The target is a bacterial anti-sigma factor antagonist.

Target sequence: MEIQQREQEGVLVFELSGKIIGGPDASKINDKLHEFSESGHLHVVADLSKVNWMNSSGLGIIISALTTVRNAGGELKIAAATEKIKNLLTITKLTNVIKLYDTVEEAIADF

Starting nanobody, numbered sequentially along its chain: DVQLQASGGGSVQAGGSLRLSCVASQNIEDFALMGWYRQVPGSQRERVALIIADDTDYAGSVEGRFTISRDNAKNSIYLQMNNLKPEDSAVYYCRALAKRDYWGQGTQVTVSS

Predicted starting complex, target first:
Amino acid sequence: MEIQQREQEGVLVFELSGKIIGGPDASKINDKLHEFSESGHLHVVADLSKVNWMNSSGLGIIISALTTVRNAGGELKIAAATEKIKNLLTITKLTNVIKLYDTVEEAIADF
Amino acid sequence: DVQLQASGGGSVQAGGSLRLSCVASQNIEDFALMGWYRQVPGSQRERVALIIADDTDYAGSVEGRFTISRDNAKNSIYLQMNNLKPEDSAVYYCRALAKRDYWGQGTQVTVSS
Repeated sequence: MEIQQREQEGVLVFELSGKIIGGPDASKINDKLHEFSESGHLHVVADLSKVNWMNSSGLGIIISALTTVRNAGGELKIAAATEKIKNLLTITKLTNVIKLYDTVEEAIADF
Repeated sequence: DVQLQASGGGSVQAGGSLRLSCVASQNIEDFALMGWYRQVPGSQRERVALIIADDTDYAGSVEGRFTISRDNAKNSIYLQMNNLKPEDSAVYYCRALAKRDYWGQGTQVTVSS
């Protein structure tokens, strides 16, 4: 998994690419989130537009990131997931805990 | 509001078994995550066993010895702990993640050599 990050309108955007399957991927995301968590009210968007596959350990990574962000007083949103990934998030009930948006811009606007 | 009640802890000799239970005050089918964490004094809570969606995830130190299960009709999850070691001694907390993050009160497990 590759991670690129940017700040857009005060929101931290993580662009995730490839397969989200667990292992060292969890460390990458959590380390970056801890670097930004000291400011409080951390608003984060996970851009899944380039994610082509995810398993249950990968869902655990998303849940861990959500936990880190909420502990810092912020919120995590998901944007631009493909239909396959949207269906996975719905079947696994992650959509009950994290809001999904069609675009990063829509997710940012709803903060 | 979700309340979680953990039970089943106790004292056992190494090699023994225990079964932990966690009962939720509401339907658990909507939770994105349920599972067990443990904590020894002076350390952070660590993951033990989780149910994420319909799949299970274990810490390496307990894999093959512990089994997590769910009974939706009883709004409960369980942790079967076999071949217990002194290193497994801790307070075990159940957790449920829905729109909010919920934790039980914990149950003590003590394994003597």

All structures and outcomes here are computed predictions, and none has been tested experimentally.

## Variant 1: positions 29, 98 and 99

The predicted outcome of Glu29 to Asp, Ala98 to Gly and Lys99 to Glu is a loss of binding. In the starting design, backbone hydrogen bonds join Glu29 in CDR1 to the target's Lys93, and Lys99 in CDR3 to the target's Arg70. Ala98 grazes the target's Arg70 and Val97. The variant has no reliable docked position, so the starting design remains the current lead.

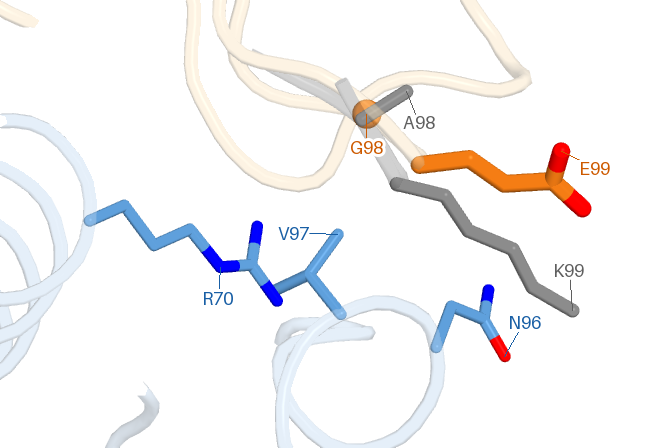
Lys99 to Glu and Ala98 to Gly near target Arg70, Asn96 and Val97, with old side chains gray, new ones orange and target residues blue. Throughout, dashed lines are the polar contacts of just the one model drawn; a bond that most other predictions lack is treated as absent in the text.

## Variant 2: positions 32, 98 and 99

Applied to this binder, Ala32 to Asp, Ala98 to Gly and Lys99 to Glu are predicted to be detrimental. Ala32 in CDR1 rests against the target's Leu94, a nonpolar neighbor that may suit a carboxylate poorly. With the new complex uncertain, however, no single substitution can be blamed.

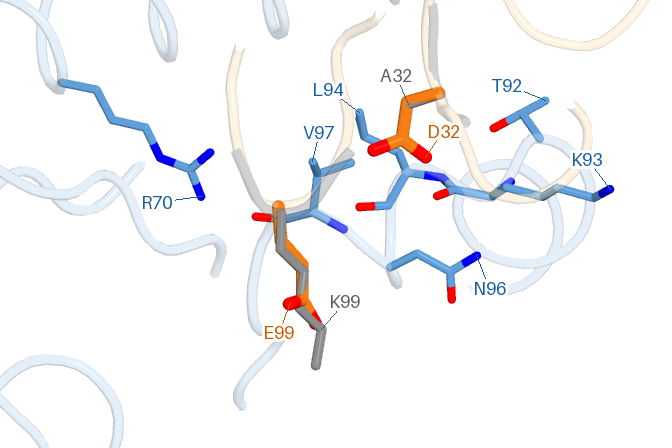
Ala32 to Asp and Lys99 to Glu, overlaid on the lead's pose near target Arg70, Lys93 and Leu94.

## Variant 3: positions 32 and 98

The form carrying Ala32 to Asp and Ala98 to Gly is expected to grip the target less tightly. Lys99 is retained, yet no dependable pose emerges, so a loss can occur without the charge reversal at that position.

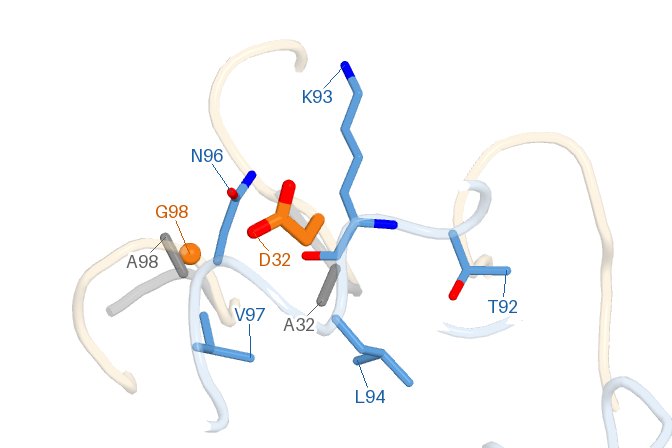
Ala32 to Asp and Ala98 to Gly beside target Lys93, Leu94 and Val97.

## Variant 4: positions 32, 57 and 98

Combining Ala32 to Asp, Asp57 to Glu and Ala98 to Gly is computed to be unfavorable for binding. Asp57 in CDR2 only brushes the target's Ser57. Glutamate offers the same charge with longer reach, but the variant does not dock convincingly.

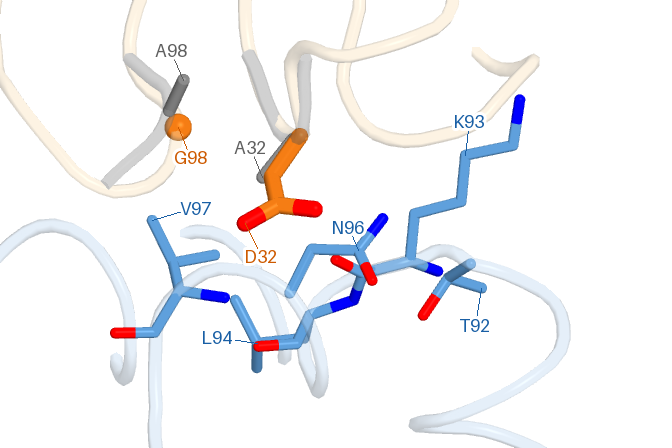
Ala32 to Asp and Ala98 to Gly, superimposed on the lead's pose near target Lys93, Leu94 and Val97.

## Variant 5: positions 57, 98 and 99

The modelled outcome of Asp57 to Glu, Ala98 to Gly and Lys99 to Glu is weaker binding. Ala32, the binder's contact with the target's Leu94, is unchanged this time, but the placement is still uncertain.

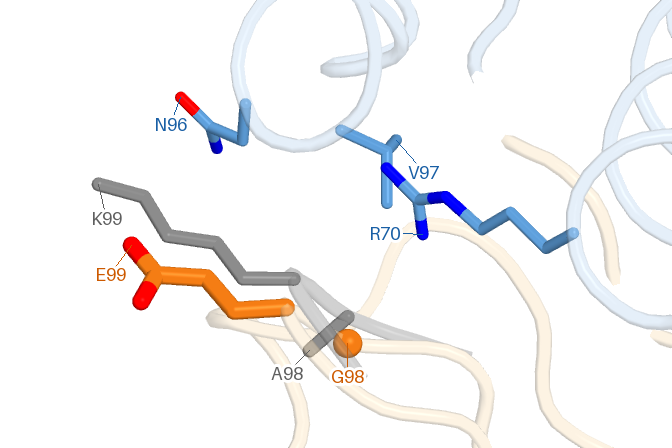
Lys99 to Glu and Ala98 to Gly, overlaid on the lead's pose near target Arg70, Asn96 and Val97.

## Variant 6: positions 98 and 99

In this binder, Ala98 to Gly with Lys99 to Glu is predicted to harm binding. Both residues originally touch the target's Arg70, and the variant finds no clear pose. Every variant so far contains Gly98, which might loosen CDR3, although none tests it alone. None is carried forward.

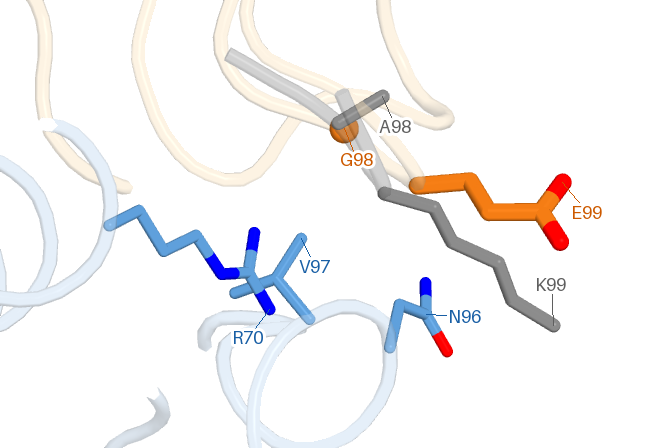
Lys99 to Glu and Ala98 to Gly beside target Arg70, Asn96 and Val97.

## Variant 7: position 95

The Arg95 to Leu form is predicted to grip the target far more tightly. Arg95, at the base of CDR3, lies against the target's Thr67 and hydrogen bonds to it, whereas leucine scarcely reaches that residue.

The gains appear elsewhere. Framework residues Tyr37 and Gln44 form hydrogen bonds to the target's Ser64 and His34, respectively, and Ala32 meets the target's Lys93, while Asp55 draws back from the target's Ser56. Removing a long, charged side chain probably lets the framework settle against the target's helices. This variant becomes the current lead.

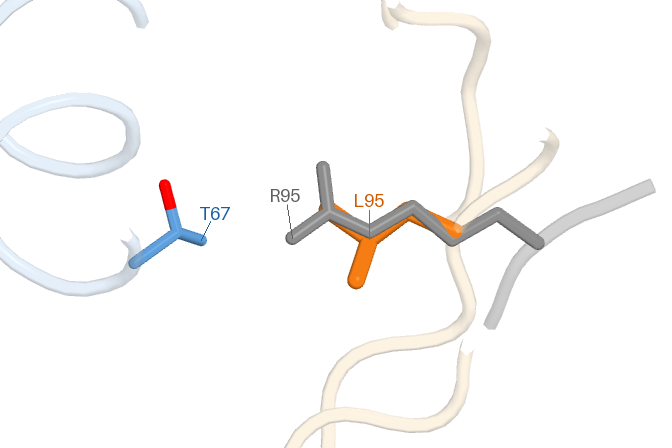
Arg95 to Leu opposite target Thr67.

## Variant 8: positions 50, 55 and 57

Together, Leu50 to Glu, Asp55 to Asn and Asp57 to Gly are computed to be highly unfavorable for binding. In the lead, Leu50 sits against the target's Ile63. Asp55 skims the target's Ser56, while Asp57 contacts that serine and hydrogen bonds to the target's Ser57. The variant has no trustworthy pose. Placing a charge against isoleucine and deleting a hydrogen-bonding side chain are both plausible causes.

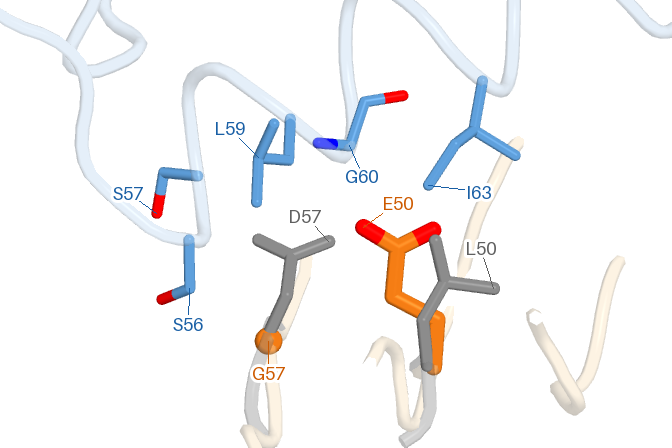
Asp57 to Gly and Leu50 to Glu, superimposed on the lead's pose near target Ser56, Ser57 and Ile63.

## Variant 9: position 98

The expected outcome of Ala98 to Ile is a large loss of binding. Ala98 now hydrogen bonds through its backbone to the target's Arg70, and with isoleucine the docking becomes unreliable. A bulky, beta-branched side chain may crowd the site or distort the loop that presents this backbone.

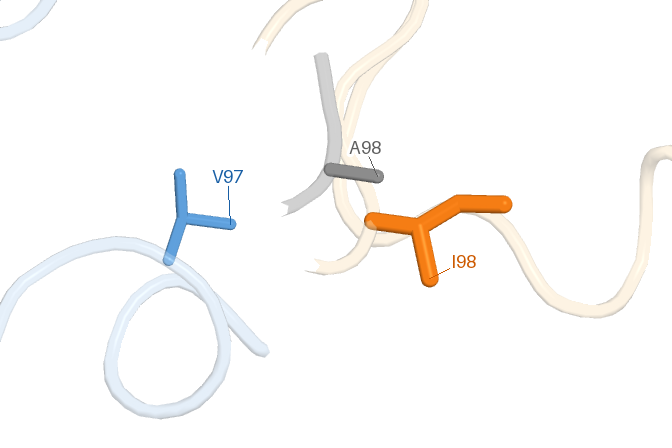
Ala98 to Ile near target Val97.

## Variant 10: position 98

Applied to the lead, Ala98 to Ser is predicted to be neutral for binding. Serine preserves the backbone hydrogen bond to the target's Arg70, although the binder's Ile52 loses contact with the target's Ile63. Set beside isoleucine, this suggests that position 98 tolerates polarity better than bulk. The lead keeps alanine.

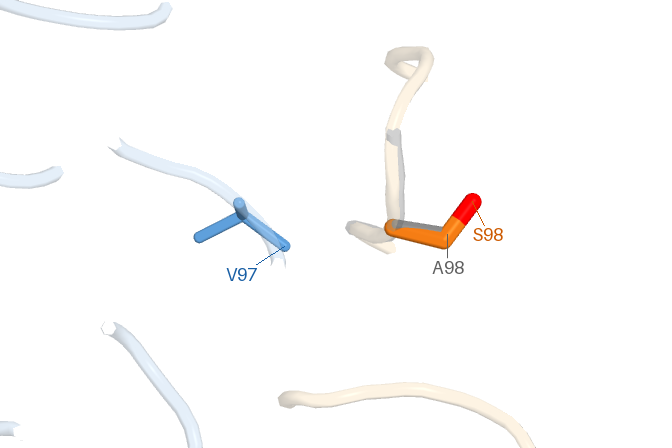
Ala98 to Ser near target Val97.

## Variant 11: position 52

The Ile52 to Leu form is modelled as gripping the target much less tightly. Ile52 in CDR2 nestles against the target's Leu59, Ile63 and Thr92. Leucine retains only a glancing contact with Thr92, and the binder's Ala53 loses its own contact with that threonine. The two side chains are isomers, so this patch appears to select for shape as well as hydrophobicity.

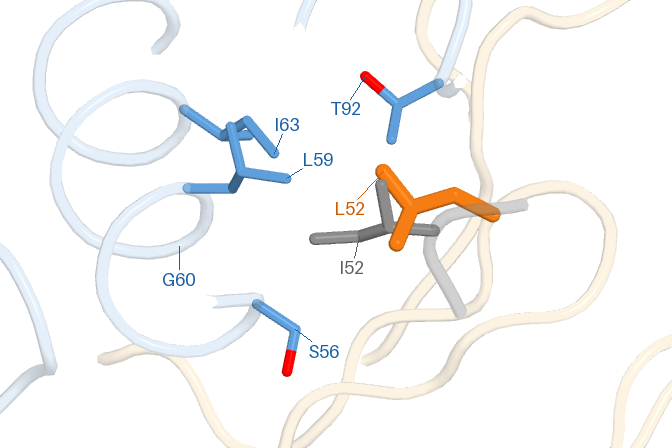
Ile52 to Leu among target Leu59, Ile63 and Thr92.

## Variant 12: positions 57 and 101

Pairing Asp57 to Glu with Asp101 to Tyr is predicted to be strongly unfavorable. Asp101 in CDR3 forms a salt bridge with the target's Arg70, which a neutral aromatic ring cannot reproduce. That is a likely cost, but Asp57's hydrogen bond to the target's Ser57 is also at stake, and the variant's pose is too uncertain to separate them.

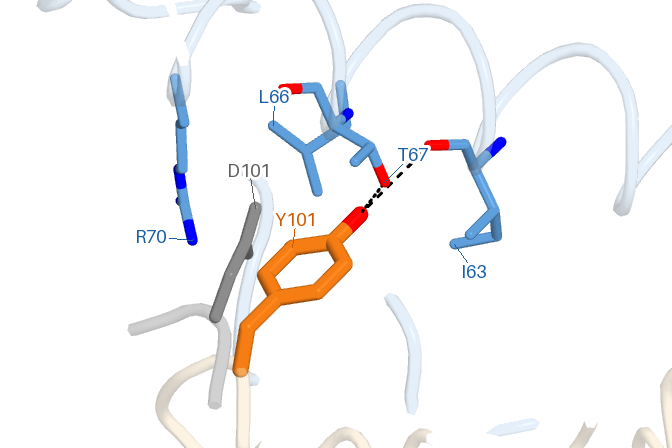
Asp101 to Tyr near target Leu66, Thr67 and Arg70.

## Variant 13: positions 32, 57 and 98

The computed outcome of Ala32 to Asp, Asp57 to Glu and Ala98 to Gly is a gain in binding. Asp32 stays against the target's Lys93, whose positive charge suits it, and adds a hydrogen bond to the target's Asn96. Glu57 gives up a hydrogen bond but lies against the target's Ser56 and Ser57. Gly98 keeps the backbone bond to the target's Arg70.

Elsewhere, Leu33 gains contacts with the target's Leu94 and Val97, and Arg47 bonds to the backbone of the target's Gly60, while Thr56 loses a backbone bond to the target's Ser56.

These same substitutions are unfavorable in variant 4, where position 95 is arginine, so their joint benefit appears to depend on Leu95. All three pass into the current lead.

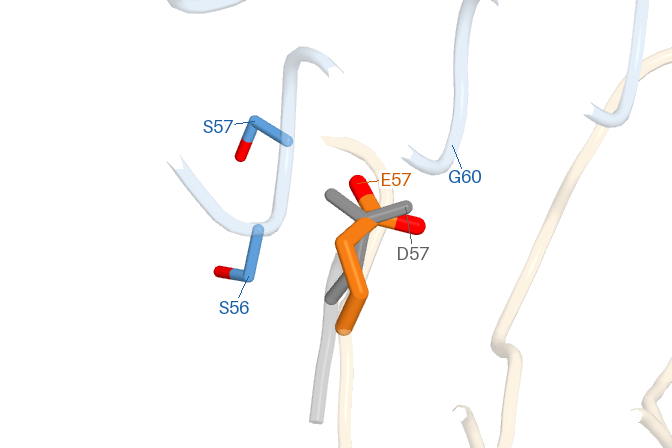
Asp57 to Glu beside target Ser56, Ser57 and Gly60.

## Variant 14: positions 32, 57 and 95

Applied to the new lead, Asp32 to Ala, Glu57 to Asp and Leu95 to Arg are predicted to be severely detrimental. Arg95 regains its hydrogen bond to the target's Thr67, and Asp55 bonds to the target's Ser56, but the pose shifts. Ala32 trades the target's Lys93 and Asn96 for Leu94, and Asp57 has no lasting contact. Leu33 leaves its hydrophobic partners, and Tyr37 loses its bond to the target's Ser64. The restored bonds seem to be poor compensation for the altered overall fit.

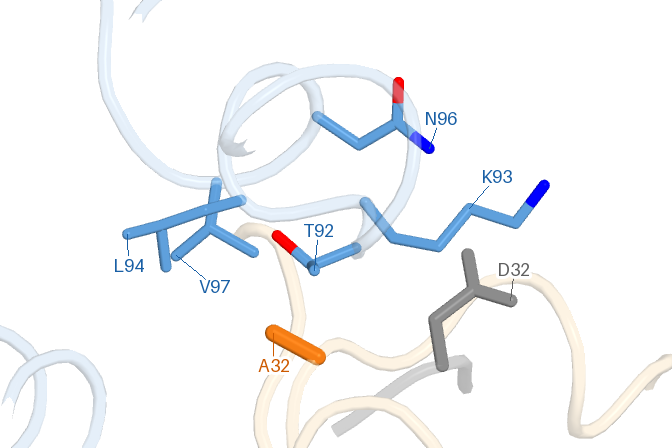
Asp32 to Ala near target Lys93, Leu94 and Asn96.

## Variant 15: position 98

The Gly98 to Trp form is expected to hold the target far more weakly. The backbone bond to the target's Arg70 disappears, and tryptophan finds no stable partner. Although Asp32 gains packing against the target's Asn96, Leu33 separates from the target's Leu94 and Val97, and Ile52 from its Ile63. As with isoleucine, bulk here probably prevents a close approach.

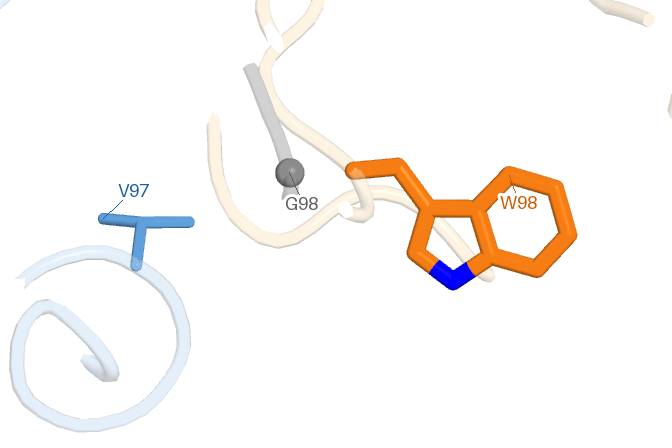
Gly98 to Trp near target Val97.

## Variant 16: positions 32, 52 and 100

The combination of Asp32 to Glu, Ile52 to Gly and Arg100 to Ser is modelled as very unfavorable, and it yields no credible pose. Glycine removes the side chain that covers the target's Leu59 and Ile63, a likely cause given variant 11. Lengthening Asp32 could also disturb its bond to the target's Asn96, whereas Arg100 in CDR3 has only a marginal contact with the target's Arg70 to lose.

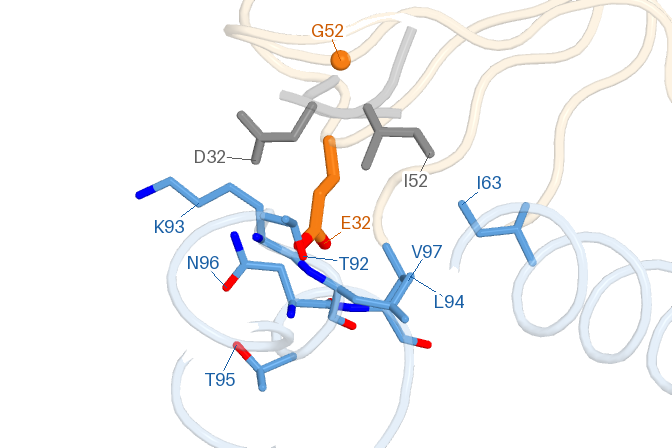
Asp32 to Glu and Ile52 to Gly, overlaid on the lead's pose near target Ile63, Lys93 and Asn96.

## Variant 17: positions 29 and 99

The predicted outcome of Glu29 to Asp and Lys99 to Glu is stronger binding. Neither residue at position 29 makes a persistent target contact, and Glu99 merely grazes the target's Arg70, where Lys99 has a backbone hydrogen bond. The contacts do not explain the gain, though a negative charge may be more comfortable near that arginine. Both substitutions belong to the unfavorable variant 1, again pointing to the influence of the surrounding sequence. This variant becomes the current lead.

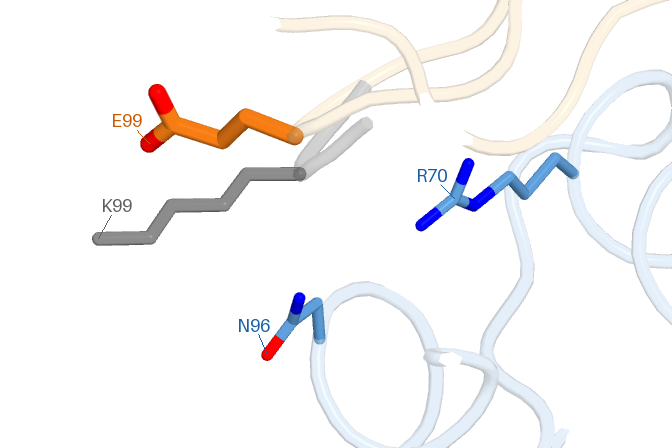
Lys99 to Glu near target Arg70 and Asn96.

## Variant 18: position 50

In this binder, Leu50 to Ile is predicted to be highly detrimental to binding. Leu50 lies against the target's Ile63, and the variant has no well-defined placement. Moving the branch closer to the backbone may spoil that fit, despite the unchanged size and nonpolar character.

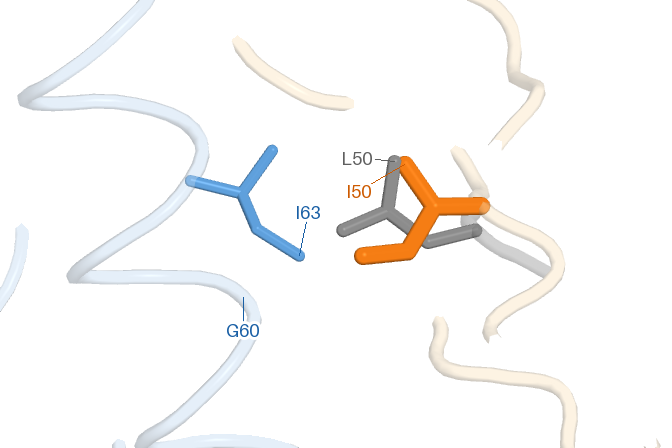
Leu50 to Ile beside target Gly60 and Ile63.

## Variant 19: position 101

The Asp101 to Gln form is computed to grip the target much less tightly. Glutamine still lies against the target's Thr67 and Arg70, and it adds hydrogen bonds to the Thr67 backbone and the target's Asn71. Trp103 and Asp32 also gain hydrogen bonds, and Leu33 reaches the target's Ile63. However, the salt bridge to Arg70 is gone, and Ile52 leaves the target's Thr92. The charge pair appears to matter more than the added neutral contacts, consistent with the tyrosine in variant 12.

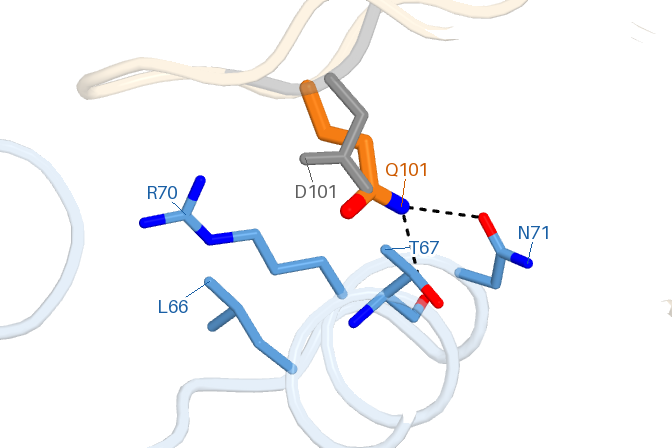
Asp101 to Gln among target Thr67, Arg70 and Asn71.

## What the target wants from a binder

The best design overall is variant 17, predicted to bind far better than the start and with a confidently modelled interface. It carries Glu29 to Asp, Ala32 to Asp, Asp57 to Glu, Arg95 to Leu, Ala98 to Gly and Lys99 to Glu.

Final sequence: DVQLQASGGGSVQAGGSLRLSCVASQNIDDFDLMGWYRQVPGSQRERVALIIADDTEYAGSVEGRFTISRDNAKNSIYLQMNNLKPEDSAVYYCLALGERDYWGQGTQVTVSS

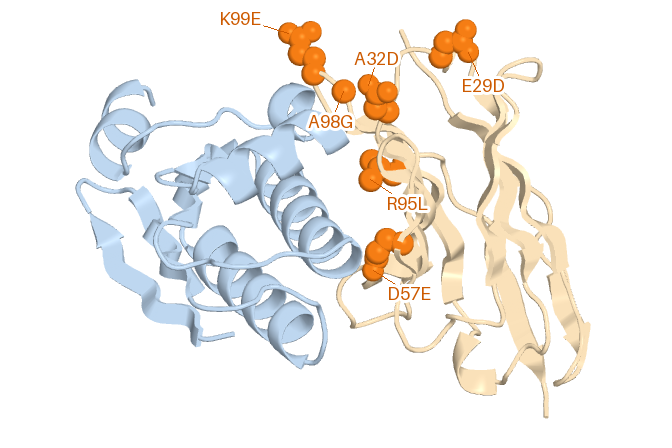
The whole final complex, with the target pale blue, the binder pale orange and side chains that differ from the start as orange spheres.

The predictions favor precisely shaped nonpolar side chains over the target's hydrophobic surface. Leu50 meets the target's Ile63, and Ile52 covers its Leu59, Ile63 and Thr92, with Ala53 alongside. Leu33 rests on the target's Leu94 and Val97, and Leu97 on its Leu66.

Around this core, they favor leucine over arginine at position 95, with framework Tyr37 and Arg47 bonding to the target's Ser64, Gln44 against its His34 and Trp103 against its Thr67. The target's Arg70 is best met by a negative charge at binder position 101 and a small residue at 98 that keeps the backbone bond. With Leu95 present, Asp32 beside the target's Lys93 and Glu57 beside its Ser56 and Ser57 help as a group with Gly98, and Asp29 and Glu99 then help as a pair.

The predictions argue against bulk at 98, loss of the charge at 101, arginine at 95, and even a swap between leucine and isoleucine at 50 or 52.